A nanobody against a seed plant DM2 domain-containing protein

The starting design is a nanobody of 113 residues that lies across helices and loops of its target, a DM2 domain-containing protein from seed plants.

Target sequence: MSRVFGGCRVLMAAAKAEAASPAPEKMKSGLLKPQSISPALKKFVGVPEISRNEAVKKIWEHIKLNQLQDPANKRQIHCDDKLKSILDGRDKVGMFEISGLLASHFPKRK

Starting nanobody: DVQLVESGGGLVQPGGSLRLSCAASESSVFLFPMAWYRQGPGEQRELVAVIDVDGRTDYADSVKGRFTISRDNAKNMVYLLMSNLRPEDTAVYYCNRVDYTPWGQGTQVTVSS

Backbone model:
């Protein structure tokens, strides 16, 4: 007769990590800091200030909602008119080009 | 929900090297800065290294010159190359997107003679 180990392994494995992962101090004053933005980006995001990180998040949400990824290559984005207005008029962009293309909508970094 | 899987940990002698890997279930997590954290026994999780989307990096003072973070967007991977390991580097190492709540299971690194 084989023995089954009931598991008392239920667990407790709760929630060891409830808080969001921390950011470096330099990043809090740069990438994560809300800044004033161009009129075109204000129109896209709907707020007068936003961090670079949060702007990328809103752009990605827009891409997913409107199914703008190329079905054959999910790293390629087919820009709609709203995205063209903030991504240099490009018809297509690589997903990892987005942050660099946004730089002109934010105050210049030193 | 994006899943993050750390691997590459193990037992090494002081002065040794390891490379940790972090695989993400979706490439979209790599639109954001990625970091390695570690948690030693009874300690809080601490930031070890960060790499932003442009490839710029920063490190905790305790690991500068010994650890190198890198990313490979084509493979959906982030790495931590650890050299000249010391016993105080013993910890569970976690990969995560900066400012993100879900955590992976981590990978144990034990540095012991």
């Amino acid at each position: 007769m084989s023995r089954v180990f009931g598991g008392c392994r239920v667990l407790m494995a709760a929630a060891k990590a409830e808080a969001a992962s921390p950011a470096p101090e330099k990043m809090k004053s740069g990438l994560l800091k809300p800044q004033s933005i161009s009129p075109a980006l204000k129109k896209f995001v709907g707020v007068p200030e936003i961090s670079r990180n949060e702007a990328v998040k809103k752009i990605w949400e827009h891409i997913k909602l409107n199914q703008l990824q190329d079905p054959a290559n999910k790293r390629q984005i087919h820009c709609d008119d709203k995205l063209k207005s903030i991504l240099d008029g490009r018809d297509k962009v690589g997903m990892f080009e987005i942050s660099g293309l946004l730089a002109s909508h934010f105050p210049k970094r030193k | 929900d994006v899943q993050l899987v750390e691997s590459g940990g193990g037992l090494v002698q002081p002065g040794g090297s390891l490379r940790l890997s972090c695989a993400a279930s979706e490439s979209s997590v790599f639109l954001f800065p990625m970091a390695w954290y570690r948690q030693g026994p009874g300690e809080q999780r601490e930031l070890v290294a960060v790499i932003d989307v442009d490839g710029r990096t920063d490190y905790a003072d305790s690991v500068k010159g010994r650890f190198t973070i890198s990313r490979d967007n084509a493979k959906n991977m982030v790495y931590l190359l650890m050299s000249n390991l010391r016993p105080e580097d013993t910890a569970v190492y976690y990969c995560n997107r900066v400012d993100y709540t879900p955590w992976g299971q981590g990978t144990q690194v034990t540095v012991s003679s």

Residues are numbered sequentially along each chain, without antibody numbering conventions. The nanobody's first binding loop, CDR1, rests against target residues that include Trp60, Met95 and Phe96. CDR2 lies near the target's Arg109, while CDR3 and part of the framework meet a stretch around the target's Ser21. All structures and binding effects here are computed, not measured, and may be mistaken.

Each step makes one mutation in the nanobody and compares the result with the working design, the best so far.

Step 1. What does tyrosine in place of Arg56, in CDR2, do?

Prediction: The variant is a poorer predicted binder and is set aside. Arg56 sits close to the target's Arg109, so a neutral side chain might seem a relief from repulsion. Yet the variant has no reliable pose, which suggests that arginine offers something that outweighs the like charges.

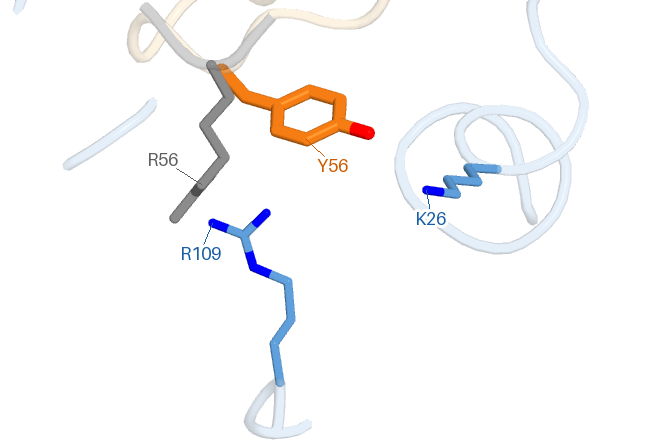
Tyrosine in place of Arg56, laid onto the earlier pose near target Lys26 and Arg109, with the old side chain gray, the new one orange and target residues blue. Dashes in these pictures mark polar contacts in a single prediction; the description keeps to bonds found in a majority of the models.

Step 2. How does arginine in place of Ser27, in CDR1, fare?

Prediction: It underperforms in silico, and serine stays. Ser27 rests against the target's Met95, whereas the arginine variant cannot be placed with confidence. A positive charge may be unwelcome beside that nonpolar side chain and the target's nearby Arg75.

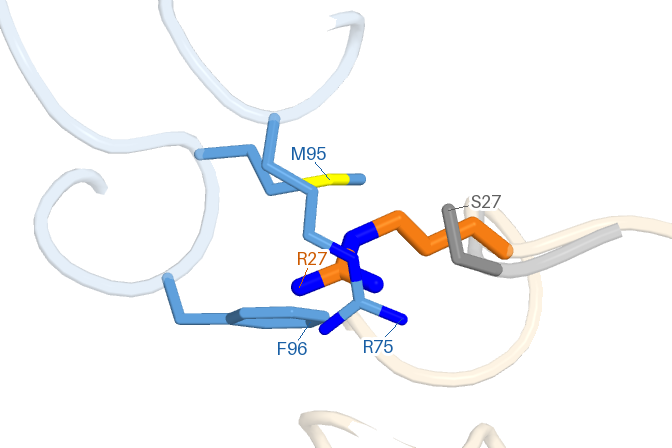
Arginine in place of Ser27, overlaid on the earlier pose with target Arg75, Met95 and Phe96.

Step 3. What follows from phenylalanine in place of Asn96, in CDR3?

Prediction: Predicted affinity decreases sharply, so the mutation is dropped. Asn96 lies against the target's Ser21, and no dependable pose emerges once it is replaced. A large nonpolar ring may fit badly where a small polar side chain sits.

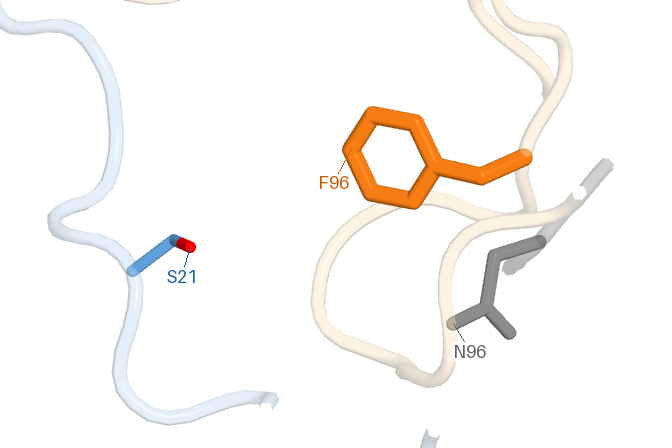
Phenylalanine in place of Asn96, with target Ser21.

Step 4. What about asparagine in place of the nanobody's Leu31, in CDR1?

Prediction: This is a much poorer predicted binder, and leucine is retained. Leucine nestles among the target's Trp60, Met95 and Phe96, while the variant's pose is uncertain. Asparagine is similar in size but polar, and its amide probably finds little to compensate for burial in such a hydrophobic patch.

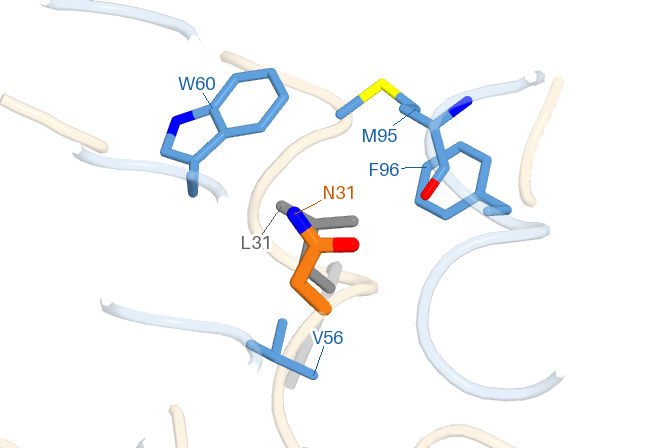
Asparagine in place of Leu31, overlaid on the earlier pose with target Val56, Trp60, Met95 and Phe96.

Step 5. How does histidine in place of Tyr100, in CDR3, compare?

Prediction: Predicted affinity is essentially unchanged, and tyrosine stays. Both residues hydrogen-bond to the target's Ser21 through their backbone. Every amino acid has a backbone, which likely explains why swapping the ring matters so little.

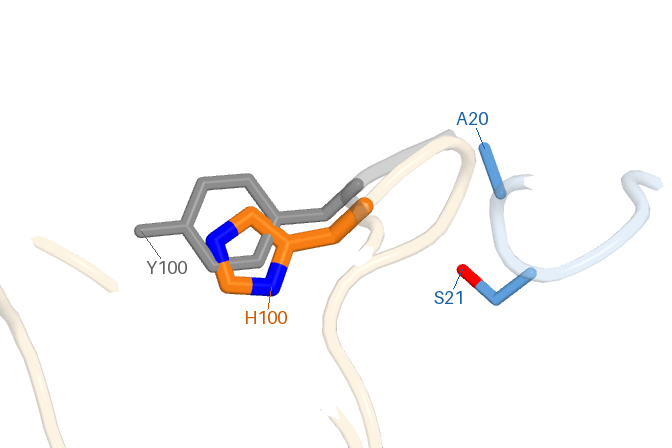
Histidine in place of Tyr100, with target Ala20 and Ser21.

Step 6. What comes of glutamate in place of Asp58, in CDR2?

Prediction: The variant performs about equally in silico and is not adopted. Asp58 has no consistent target contact, while the longer glutamate reaches the target's Pro24 and forms a salt bridge with its Lys26. The nanobody's Tyr37 gains a hydrogen bond to target Ser21, and Val50 takes over from Val98 against target Met27. An exposed salt bridge competes with water and may add little.

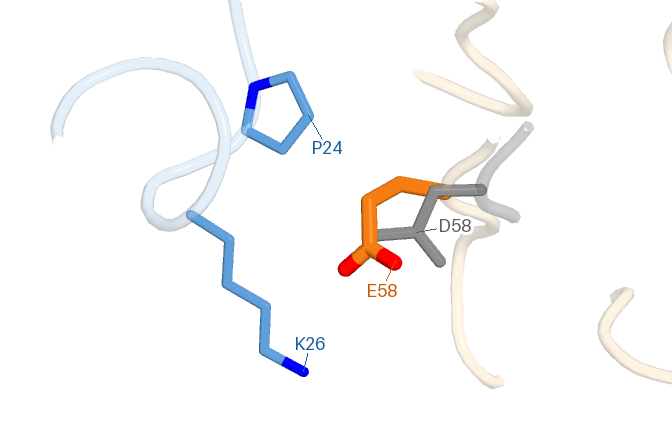
Glutamate in place of Asp58, with target Pro24 and Lys26.

Step 7. What does isoleucine in place of Pro33, in CDR1, do?

Prediction: It outperforms the working design in silico and replaces it. Proline touches the target's Met27 and Leu31. Isoleucine meets the target's Leu31, Leu32 and Asn53, and its backbone hydrogen-bonds to Asn53. The benefit plausibly comes from nonpolar packing and from a backbone NH, which proline lacks.

The pose also shifts. The nanobody's Phe32 reaches target Trp60, and Leu47 and Val50 now cover target Met27, which Val98 leaves. Framework residues Asn73 and Ala74 give up their backbone hydrogen bonds to target Arg75.

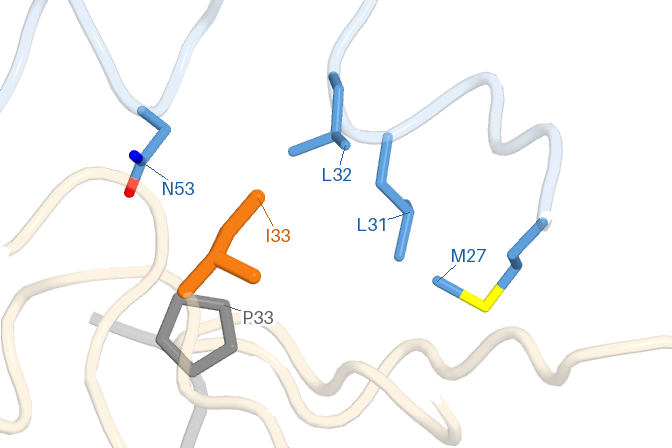
Isoleucine in place of Pro33, with target Met27, Leu31, Leu32 and Asn53.

Step 8. How does aspartate in place of Arg56 fare?

Prediction: Predicted affinity decreases steeply, and arginine stays. In the shifted pose, Arg56 lies along the target's Leu31 and Arg109. Aspartate offers the opposite charge to Arg109, yet gives no trustworthy pose. The reach and packing of arginine's long side chain may count for more than charge matching.

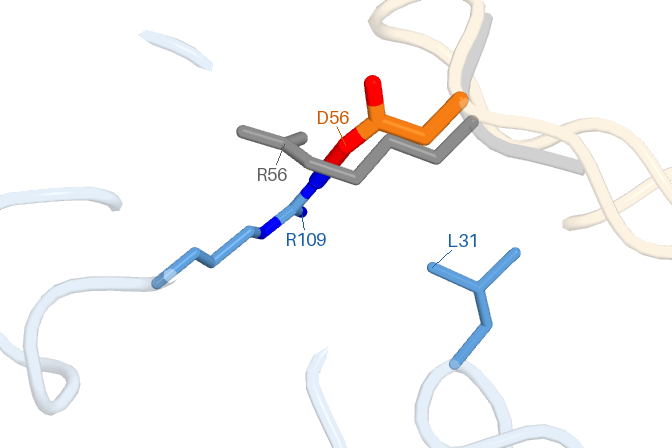
Aspartate in place of Arg56, with target Leu31 and Arg109.

Step 9. And glycine in place of Arg56?

Prediction: The variant underperforms by a wide margin in silico and is discarded. Glycine removes the like charge but leaves nothing to lie against the target's Leu31 and Arg109, and the pose is unresolved. With aromatic, acidic and minimal replacements all faring worse, arginine's particular shape seems to matter.

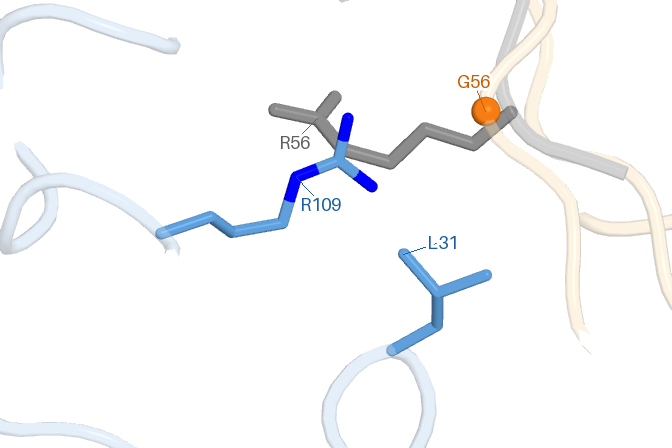
Glycine in place of Arg56, with target Leu31 and Arg109.

Step 10. What happens with tryptophan in place of Ser27?

Prediction: Predicted affinity holds roughly level, so serine remains. Ser27 now touches the target's Phe96, and tryptophan spreads over its Lys74, Arg75, Met95 and Phe96. The nanobody's Val53 also reaches Phe96, but its Asp52 loses a salt bridge to target Arg109 and its Arg56 approaches the like-charged target Arg52. These changes may cancel. Since bulk is tolerated, charge is the likelier trouble with arginine here.

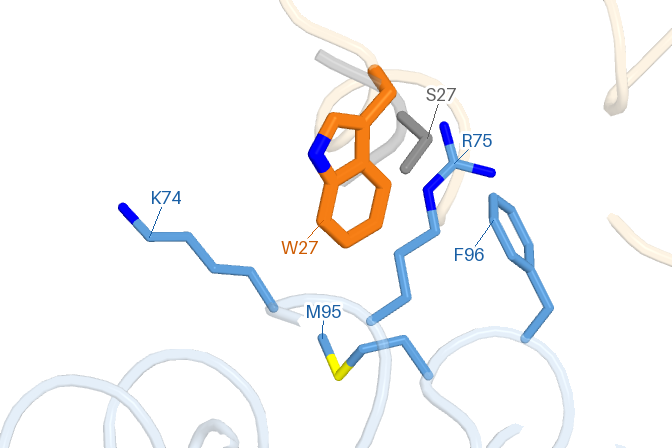
Tryptophan in place of Ser27, with target Lys74, Arg75, Met95 and Phe96.

Step 11. What does isoleucine in place of the nanobody's Leu31 do?

Prediction: The result is a far better predicted binder and becomes the working design. Isoleucine keeps leucine's contacts with the target's Trp60, Met95 and Phe96 and adds its Val56. The two residues are isomers, but isoleucine branches closer to the backbone, which apparently suits this patch. Taken with asparagine's result, this points to a need for both hydrophobicity and a matching shape.

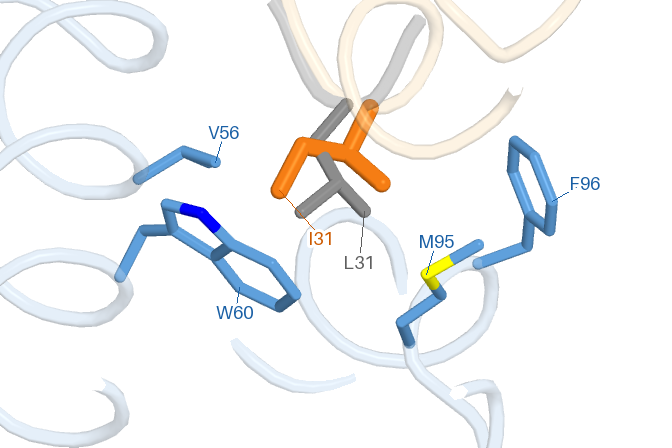
Isoleucine in place of Leu31, with target Val56, Trp60, Met95 and Phe96.

Step 12. What follows from glycine in place of Asp99, in CDR3?

Prediction: Predicted affinity increases, and the mutation is carried forward. By now Asp99 only grazes the target's Lys26. With glycine the pose shifts, and the backbone at 99 hydrogen-bonds to target Lys57. The nanobody's Tyr100 also settles against Lys57, and the backbone of Val98 bonds to target Asn53. Glycine's flexibility probably lets the loop lie along this helix.

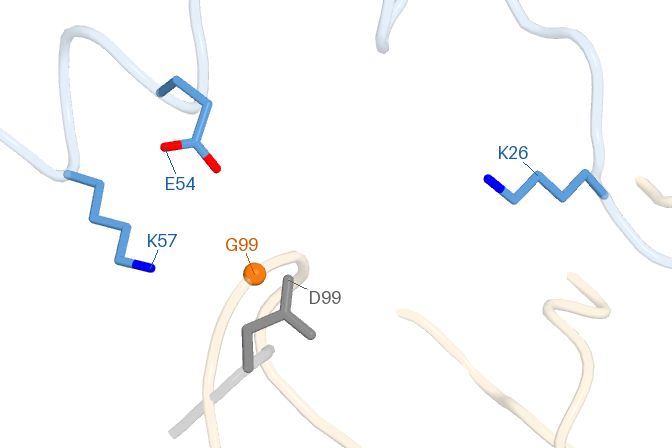
Glycine in place of Asp99, with target Lys26, Glu54 and Lys57.

Step 13. How does isoleucine in place of Phe30, in CDR1, compare?

Prediction: It is a much poorer predicted binder, so phenylalanine stays. Either residue touches the target's Phe96, but isoleucine shifts the pose. The nanobody's Ser28 leaves target Met95, and Val98 and Gly99 lose their hydrogen bonds to target Asn53 and Lys57. New contacts from Ser27 and Val53 to target Phe96, and from Asn73 to target Arg75, do not make up for this. The flat ring may help seat the whole nanobody.

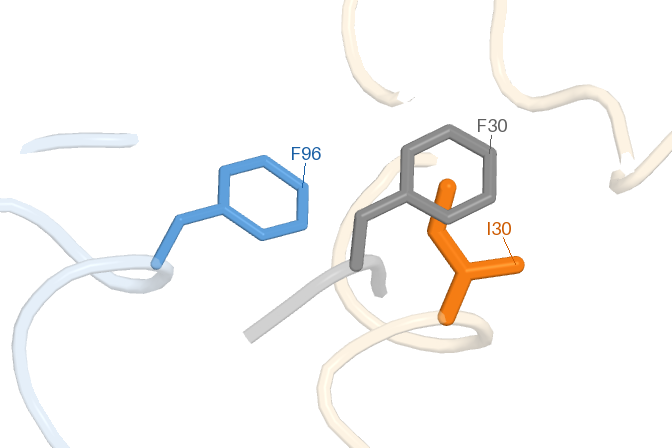
Isoleucine in place of Phe30, with target Phe96.

Step 14. What about phenylalanine in place of Tyr59, in CDR2?

Prediction: The variant is a comparable predicted binder, and tyrosine is kept. Both rings merely brush the target's Met27, so the tyrosine hydroxyl appears to contribute little.

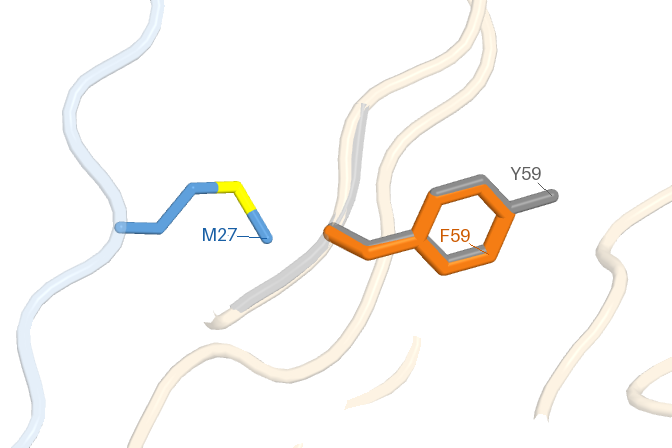
Phenylalanine in place of Tyr59 near target Met27, with the old binder overlaid on the new pose.

Step 15. What comes of tyrosine in place of Ser28, in CDR1?

Prediction: Predicted affinity decreases greatly, and serine stays. Tyrosine touches the target's Trp60 and Met95 just as serine does, and the nanobody's Val53 gains contact with target Ser99. However, hydrogen bonds from Ser27, Val98 and Gly99 to the target's Arg75, Asn53 and Lys57 disappear. The ring may be too bulky to let the other contacts close up.

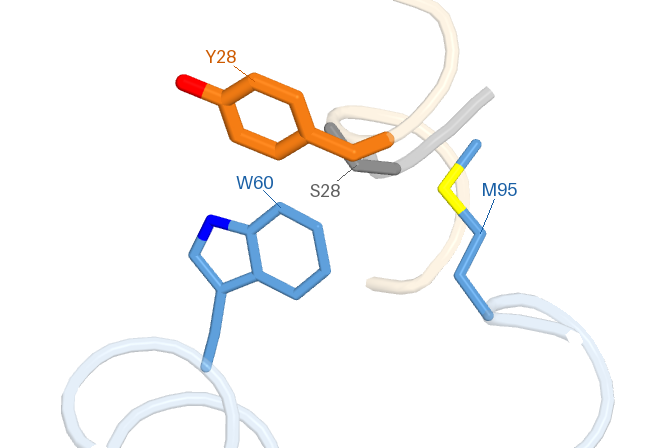
Tyrosine in place of Ser28 near target Trp60 and Met95, with the old binder overlaid on the new pose.

Step 16. How does methionine in place of Asp58 fare?

Prediction: It underperforms badly in silico and is dropped. Asp58 now rests on the target's Met27 and Ser29 and hydrogen-bonds to Ser29. Methionine keeps only Met27. The pose shifts, bringing the nanobody's Leu47 onto target Pro24 and taking Arg56 off target Leu31 and Arg109. A carboxylate seems useful here, consistent with glutamate being tolerated in the earlier pose.

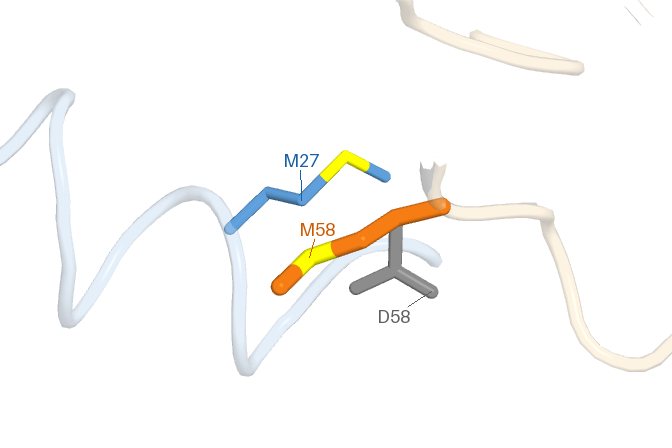
Methionine in place of Asp58 near target Met27, with the old binder overlaid on the new pose.

Step 17. What does serine in place of Asp52, in CDR2, do?

Prediction: The variant is a poorer predicted binder, so aspartate remains. Asp52 only skims the target's Leu31 and Arg109, while serine sits against Leu31. These contacts do not explain the loss, though removing a negative charge near Arg109 could contribute.

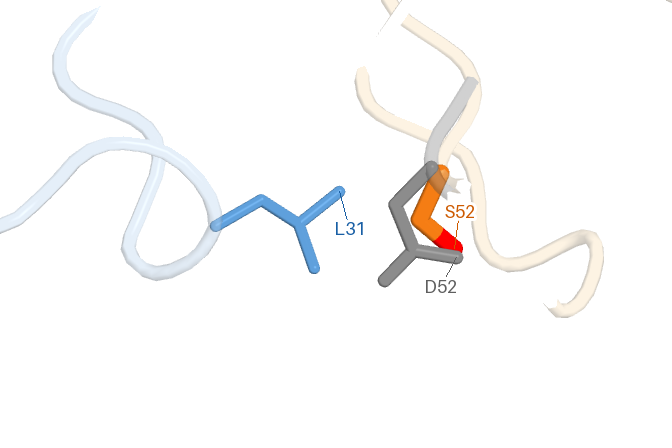
Serine in place of Asp52 near target Leu31, with the old binder overlaid on the new pose.

Step 18. What happens with tyrosine in place of Phe32, in CDR1?

Prediction: Predicted affinity decreases markedly, and phenylalanine is retained. Phe32 fits against the target's Val56, Lys57 and Trp60, but tyrosine loses Trp60. The nanobody's Ser28 also leaves Trp60, Phe30 leaves target Phe96, and Gly99 loses its hydrogen bond to Lys57. The added hydroxyl probably lacks room or a polar partner in this snug site.

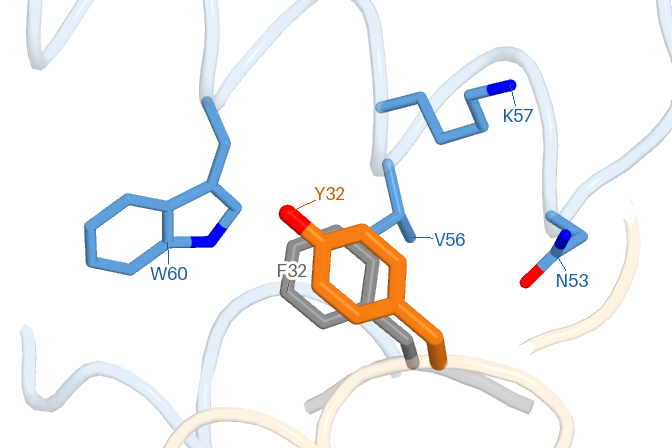
Tyrosine in place of Phe32, with target Asn53, Val56, Lys57 and Trp60.

Step 19. How does tyrosine in place of Asp54, in CDR2, compare?

Prediction: The two perform alike in silico, and aspartate stays. Its salt bridge with the target's Arg109 gives way to a hydrogen bond from tyrosine to the backbone of target Gly100, and the nanobody's Arg56 stops packing against Arg109. The exchange appears to be roughly even.

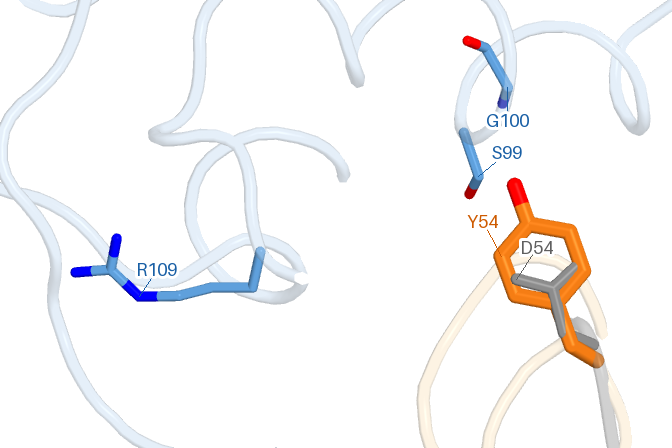
Tyrosine in place of Asp54, with target Ser99, Gly100 and Arg109.

The best design overall carries isoleucine in place of Pro33, isoleucine in place of Leu31 and glycine in place of Asp99. It is a far better predicted binder than the starting design, and its interface is modelled with confidence.

Final nanobody: DVQLVESGGGLVQPGGSLRLSCAASESSVFIFIMAWYRQGPGEQRELVAVIDVDGRTDYADSVKGRFTISRDNAKNMVYLLMSNLRPEDTAVYYCNRVGYTPWGQGTQVTVSS

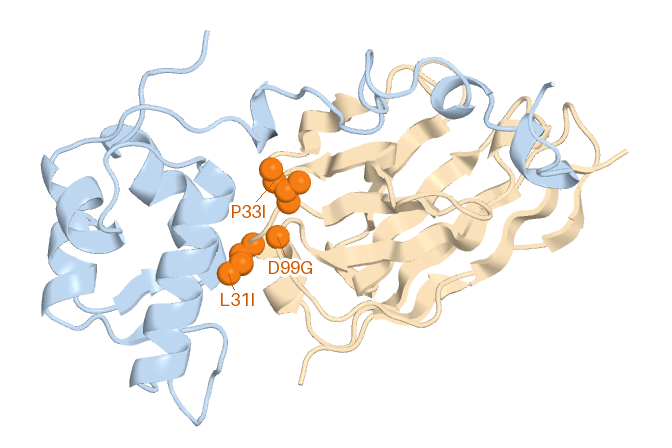
The final complex, with the target pale blue, the nanobody pale orange and the side chains that differ from the start as orange spheres.

For this target, the predictions favor a closely fitted hydrophobic CDR1. Isoleucine at 31 and phenylalanines at 30 and 32 cover the target's Val56, Trp60, Met95 and Phe96, with a small serine beside them at 28. Isoleucine at 33 meets the target's Leu31 and Leu32 and offers a backbone hydrogen bond to its Asn53. In CDR3, glycine at 99 is favored, with the loop's backbone bonding to target Asn53 and Lys57. CDR2 does best keeping arginine at 56 despite the target's nearby Arg109, along with aspartates at 52 and 58. Nanobody positions 54 and 59 are more forgiving.

The predictions count against a polar residue at 31, an added hydroxyl at 32, isoleucine for the ring at 30, bulk at 28 or 96, methionine at 58 and arginine at 27. Extra contacts alone are no guide: the favored side chains fit their own site while leaving the rest of the nanobody well seated.